Scientist: The target is a bacterial DUF1330 domain-containing protein: MSKYSIIVDGKFQEGYEKHFPEYSQTVRDYLSKHKGVVIRRQKIIKTLYGNRFPDLVMLIDFPSKEVAESIFFAKEYLDIIPLREKIFKEFNMYLAPNEKI

The starting design is a 90-residue minibinder: MVSEAMRKLKEAFERYVEREGSEEAEKMRRKMERYTELHEKLRNGEEIDLEELEEIEGEIALYFYFYSDELEDLFFPVWNEVKEILKRLQ

Predicted starting complex, target first:
Amino acid sequence: MSKYSIIVDGKFQEGYEKHFPEYSQTVRDYLSKHKGVVIRRQKIIKTLYGNRFPDLVMLIDFPSKEVAESIFFAKEYLDIIPLREKIFKEFNMYLAPNEKI
Amino acid sequence: MVSEAMRKLKEAFERYVEREGSEEAEKMRRKMERYTELHEKLRNGEEIDLEELEEIEGEIALYFYFYSDELEDLFFPVWNEVKEILKRLQ
């Protein structure tokens, strides 16, 4: 039962592929440690309207708002950011409630 | 001389391709076959093209990332085997 989610979109760097295994393993381990569950992960193949052109979107559920708000500012995550920057030239993260509408 | 990790990955991957039947999954079969060859050569101490290895690893990792959590989980032990071998060669 999750009440809050992090929504991510990102656009890949040139040459990101060679760094991707390290990145994906690192982030998967980090999310698992903090009980983050990837609910949806989508490759974006085309922007139909607008001026943003991300390559992926992701929805990650967390057990609480406090966990979701904190883990991406912790030292351990900040140490991952340089690797993330080898993967993404644009990276955006949003907090959203996961309640029924 | 396929490692246990690679054997598990290959078995799960073949089941995946059989279930999916997609053109994309079939393309990944070729990449997996080549990756298996490079992995085996590296484990046996044979020279390989490291740029080709890195490219194929990335392509495989990215595919599993988007399309199968199970295959991604099985891939990481294989990839870690490669990292450990390359580390010792330095």

Where do they meet?

Colleague: All structures and binding effects here are computed, not measured. The binder's helix 3 lays A61, L62, Y65 and F66 across target F12, Y16, F20, P21 and the strand residues R41 to K43 and L56. Helix 4 brings D69, E72 and D73 to target R28, while F76 and W79 lie along the target helix from P21 to Q25.

Scientist: What about Y65L+W79Y? Binder Y65 touches target F20, S24 and R41, and W79 covers P21, E22 and Q25.

Colleague: This mutant is predicted to bind much more weakly. Leucine keeps the backbone hydrogen bond to R41 but loses the side-chain one and the S24 contact. Y79 keeps tryptophan's partners. Both side chains shrink, so they may cover the surface less well.

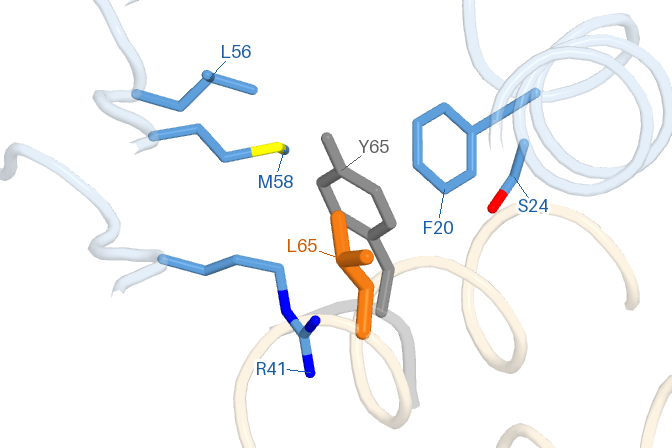
Y65L near target F20, S24 and R41, with the old side chain gray, the new one orange and target residues blue. The close-ups each come from a single predicted structure, whose polar contacts are dashed; the text follows the consensus of the predictions, so the two can differ.

Scientist: And A61V+E72D? Alanine touches target P21, while glutamate hydrogen-bonds to S24 and pairs with R28.

Colleague: Weaker binding is predicted. Valine adds target F20, and aspartate forms salt bridges with R28 and R41. Its shorter reach may explain why the S24 bond and the packing against R28 disappear.

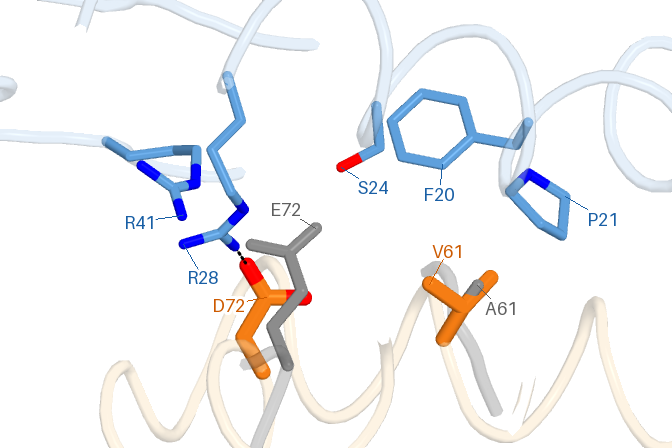
A61V and E72D beside target F20, P21, S24, R28 and R41.

Scientist: E72Q+F76L changes that glutamate along with the ring resting on target S24 and Q25.

Colleague: The pair is predicted to bind far more weakly. Glutamine only grazes the target, and leucine retains just Q25, so helix 4 probably loosens at both points.

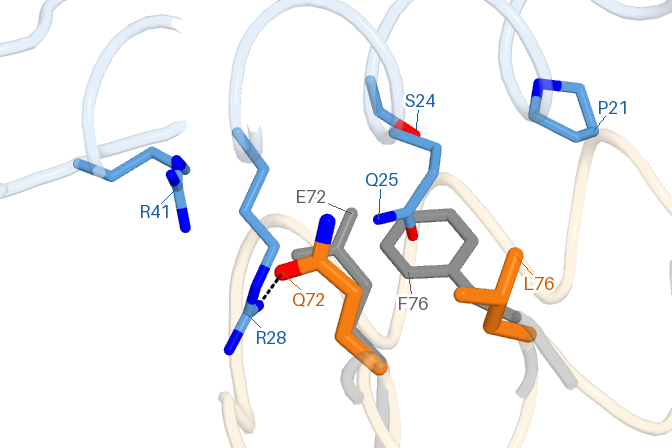
E72Q and F76L near target S24, Q25 and R28.

Scientist: What of S22T+D69E? Binder S22 is in a loop without lasting target contact, and D69 pairs with target R28 and R41.

Colleague: Predicted binding is about the same. Neither new residue holds a contact, but binder E72 gains a salt bridge to R41, which may compensate. The start remains the best design so far.

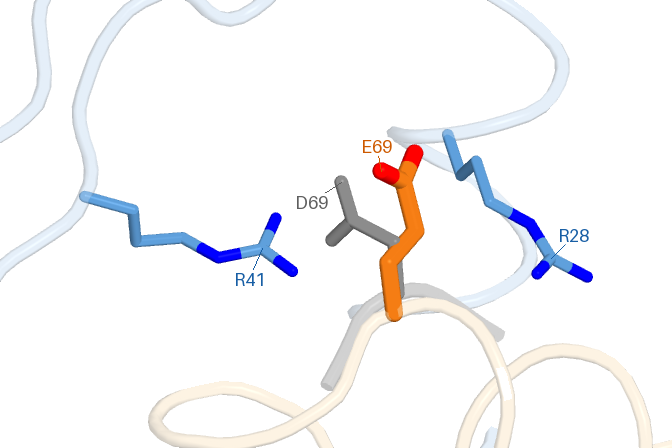
D69E with target R28 and R41.

Scientist: A61Y+F66Q replaces the alanine on target P21 and the ring against F12, R41 to K43 and L56.

Colleague: It is predicted to bind more weakly. Tyrosine adds target F20 and a hydrogen bond to S24, but glutamine keeps only K43. Lost nonpolar packing may outweigh the gain.

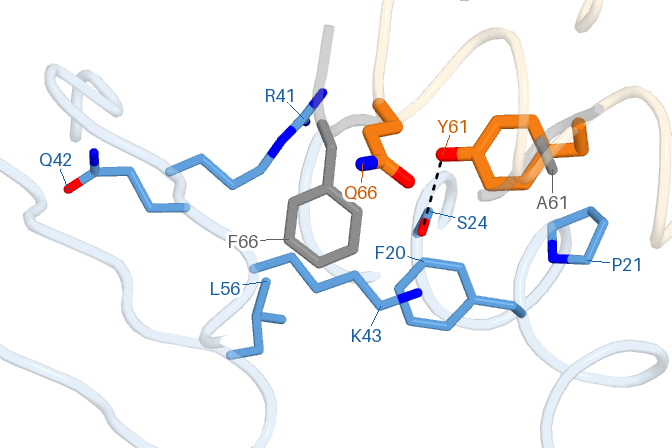
A61Y and F66Q near target F20, P21, S24 and K43.

Scientist: And F66V+E72Q, changing that same ring and the glutamate on target S24 and R28?

Colleague: This one is predicted to bind more tightly, and both changes carry forward. Valine sits against target R41 and Q42, binder L62 gains target F12 and K43, and Q72 hydrogen-bonds to R28. A smaller nonpolar neighbor may let L62 settle in, though neither change is tested alone.

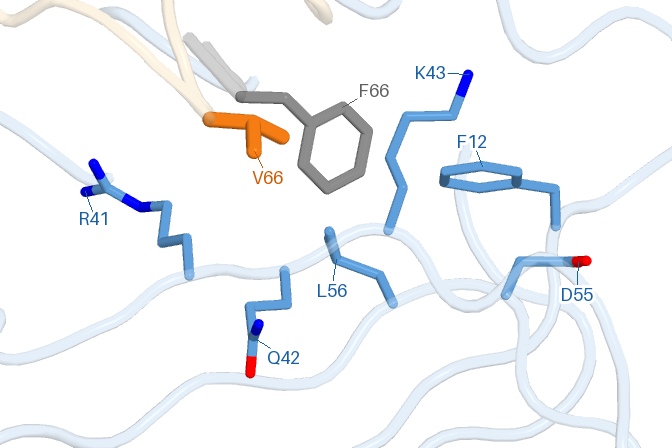
F66V among target F12, R41, Q42 and K43.

Scientist: From there, what does V66D+F76T do? Valine touches target R41 and Q42, and phenylalanine touches Q25.

Colleague: Predicted binding is far weaker, with no reliable placement of the binder to read contacts from. Burying a charge while removing an aromatic ring could be costly.

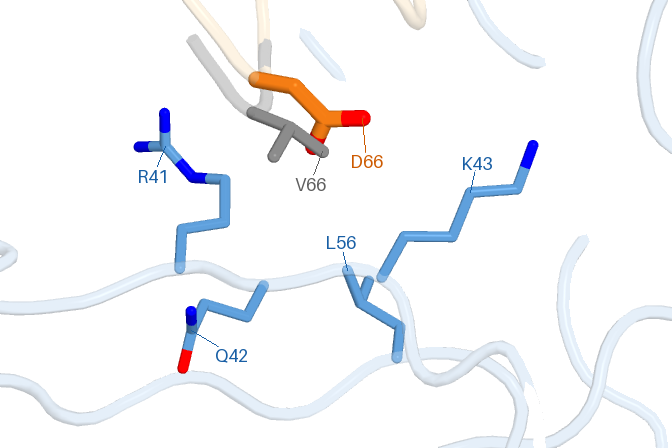
V66D with target R41, Q42, K43 and L56.

Scientist: L62N+F76I changes that ring on target Q25 and the leucine among F12, Y16, F20 and K43.

Colleague: That is predicted to bind much more weakly. Asparagine hydrogen-bonds to Y16 but loses F12 and K43, while isoleucine keeps Q25. A short polar side chain probably suits this aromatic patch poorly.

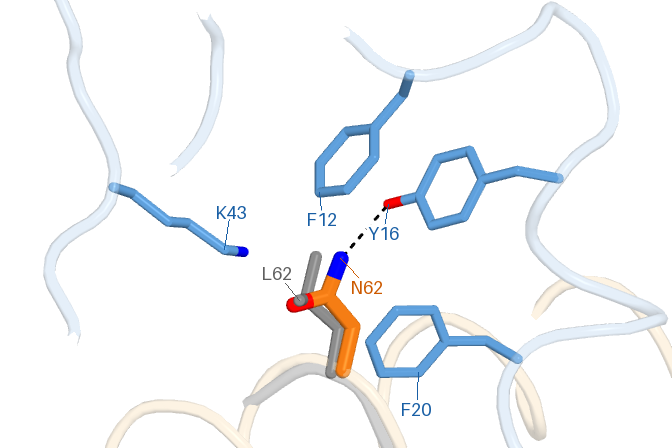
L62N among target F12, Y16, F20 and K43.

Scientist: How about A61D+Y65M? Alanine meets target P21, and tyrosine meets F20, S24 and R41.

Colleague: The prediction hardly moves, so neither is kept. Aspartate adds target F20 and a hydrogen bond to S24. Methionine trades S24 for L56 and keeps the backbone bond to R41, but binder V66 loses its strand contacts. Gains and losses may cancel.

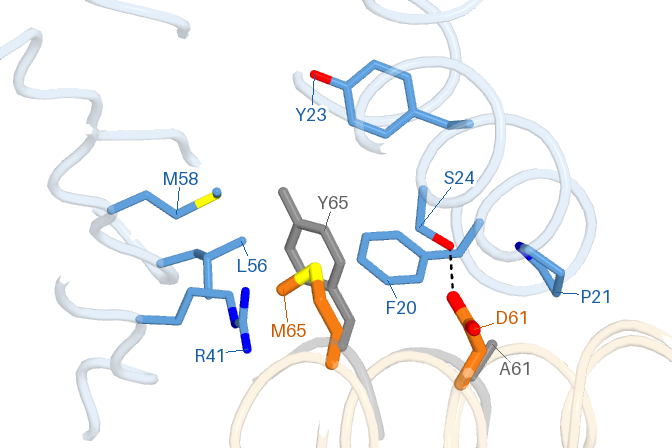
A61D and Y65M near target F20, S24, R41 and L56.

Scientist: L62K+W79H alters the leucine in the aromatic patch and the tryptophan over target P21, E22 and Q25.

Colleague: Much weaker binding is predicted. Lysine hydrogen-bonds to target Y16 but loses F12 and puts a positive charge near K43. Histidine reaches only P21. Repulsion and reduced coverage could both contribute.

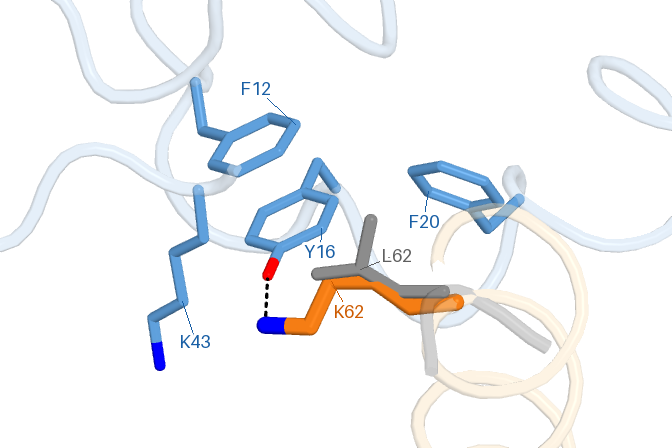
L62K beside target F12, Y16, F20 and K43.

Scientist: And A61G+F76E, at the residues touching target P21 and Q25, respectively?

Colleague: It is predicted to bind far more weakly. Glycine merely brushes target F20 and may destabilize its helix. Glutamate still meets Q25 but offers less nonpolar surface than the ring.

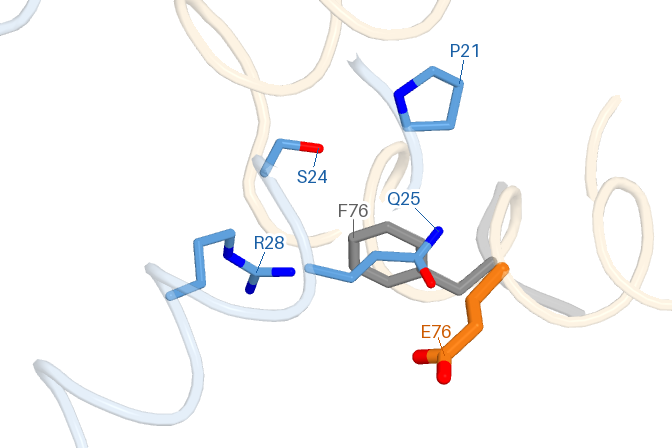
F76E near target P21, S24, Q25 and R28.

Scientist: D73S+F76M replaces the aspartate paired with target R28 and, again, the ring on Q25.

Colleague: Predicted binding is essentially unchanged, so the best design so far stands. Serine hydrogen-bonds to R28 and methionine lies against Q25, so each plausibly preserves enough of the old role.

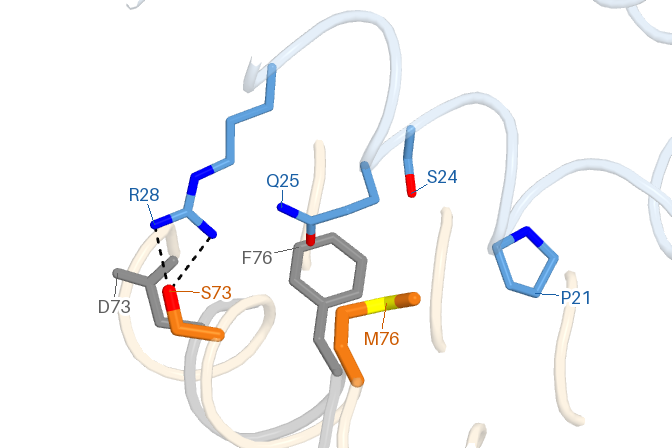
D73S and F76M beside target Q25 and R28.

Scientist: What about L62M+V66T? Leucine contacts the target's aromatic patch and K43, and valine contacts R41 and Q42.

Colleague: The mutant is predicted to bind much more weakly. Methionine exchanges target Y16 for L56, and threonine scarcely reaches the strand. These look like conservative changes, which suggests the region is sensitive to shape and polarity.

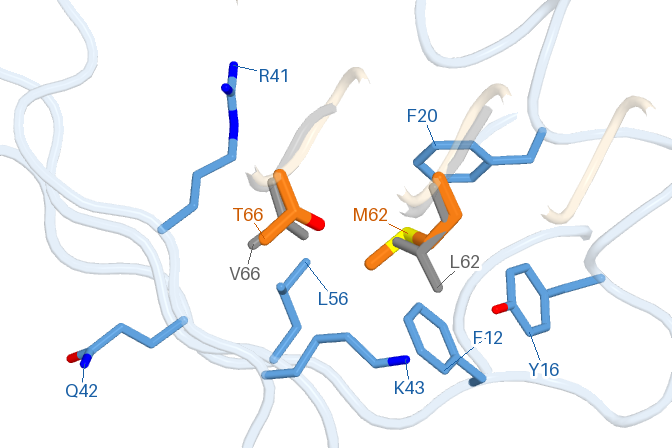
L62M and V66T near target F12, Y16, F20, R41 and L56.

Scientist: E54Q+A61D changes the helix 3 residues lying against target K18 and P21.

Colleague: It is predicted to bind more tightly and becomes the best design so far. Glutamine stays on K18, aspartate adds F20, and both binder D61 and Q72 hydrogen-bond to target S24. Removing a negative charge may also help near target E17. A61D brought no net gain alongside Y65M, so it cannot take sole credit.

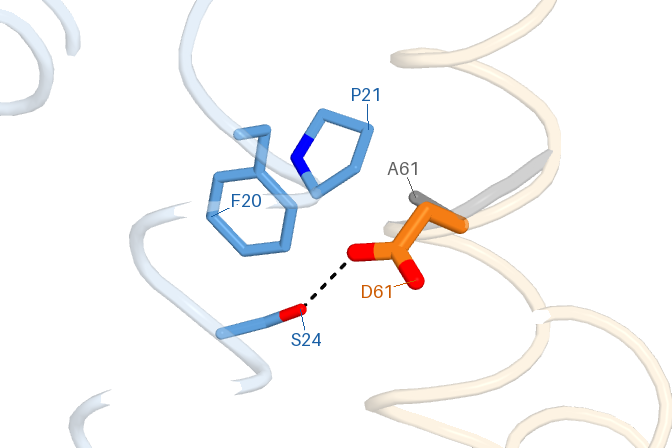
A61D with target F20, P21 and S24.

Scientist: On that design, what of E57R+D73L? Binder E57, in helix 3, skims target P21, and D73 pairs with R28.

Colleague: Binding is predicted to be far weaker. Arginine rests against P21, but leucine holds no contact, and binder Q54, D61 and Y65 each lose some packing. Unlike serine, leucine has no side-chain hydrogen bond to offer R28, which may matter.

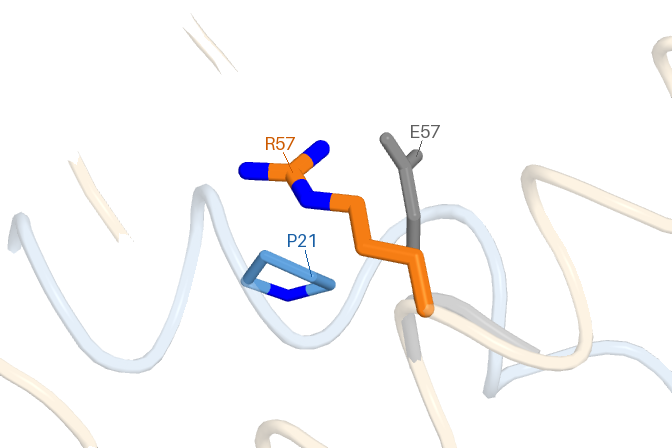
E57R beside target P21.

Scientist: And Q54Y+V66Y? Glutamine touches target K18, and valine now touches R41 and K43.

Colleague: This is predicted to bind more weakly. Y54 keeps K18 and Y66 adds target Q42 and L56, yet binder L62 loses F12. It also lacks that contact in the starting design, so a ring at 66 may crowd it.

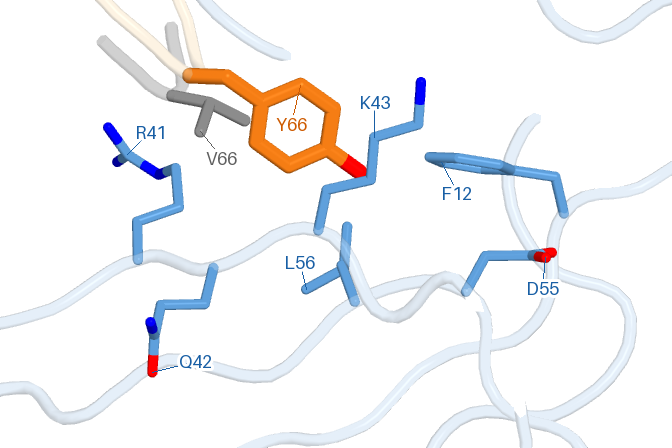
V66Y among target F12, R41, Q42, K43 and L56.

Scientist: Which design is best overall?

Colleague: E54Q+A61D+F66V+E72Q, which has a confidently modelled interface and is predicted to bind much more tightly than the start: MVSEAMRKLKEAFERYVEREGSEEAEKMRRKMERYTELHEKLRNGEEIDLEELQEIEGEIDLYFYVYSDELQDLFFPVWNEVKEILKRLQ

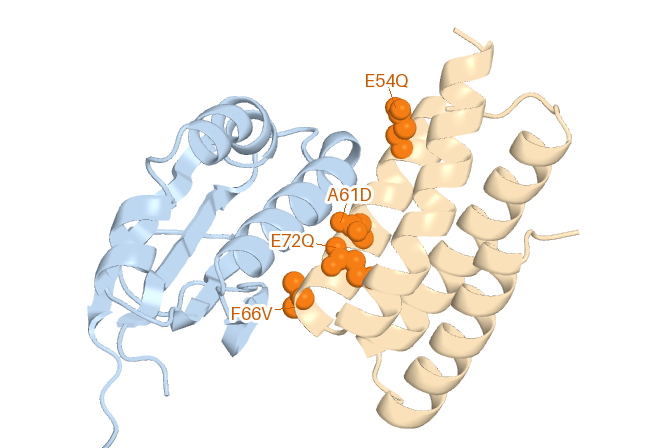
The final complex, with the target pale blue, the binder pale orange and the changed side chains as orange spheres.

Scientist: What does this target want from a binder?

Colleague: The changes come in pairs, so single-position preferences are inferences. On helix 3, the predictions favor leucine at 62 in the target's aromatic patch, compact nonpolar valine at 66, and tyrosine or perhaps methionine at 65, with its backbone bonded to target R41. Aspartate at 61, bonding to target S24, is favored together with glutamine at 54.

On helix 4, they favor polar partners for target R28 at 72 and 73, phenylalanine or methionine at 76 against Q25, and tryptophan at 79 over P21 and E22. They argue against polar residues at 62, rings or polar groups at 66, glycine at 61, leucine at 73, short branched or acidic residues at 76, and smaller rings at 79.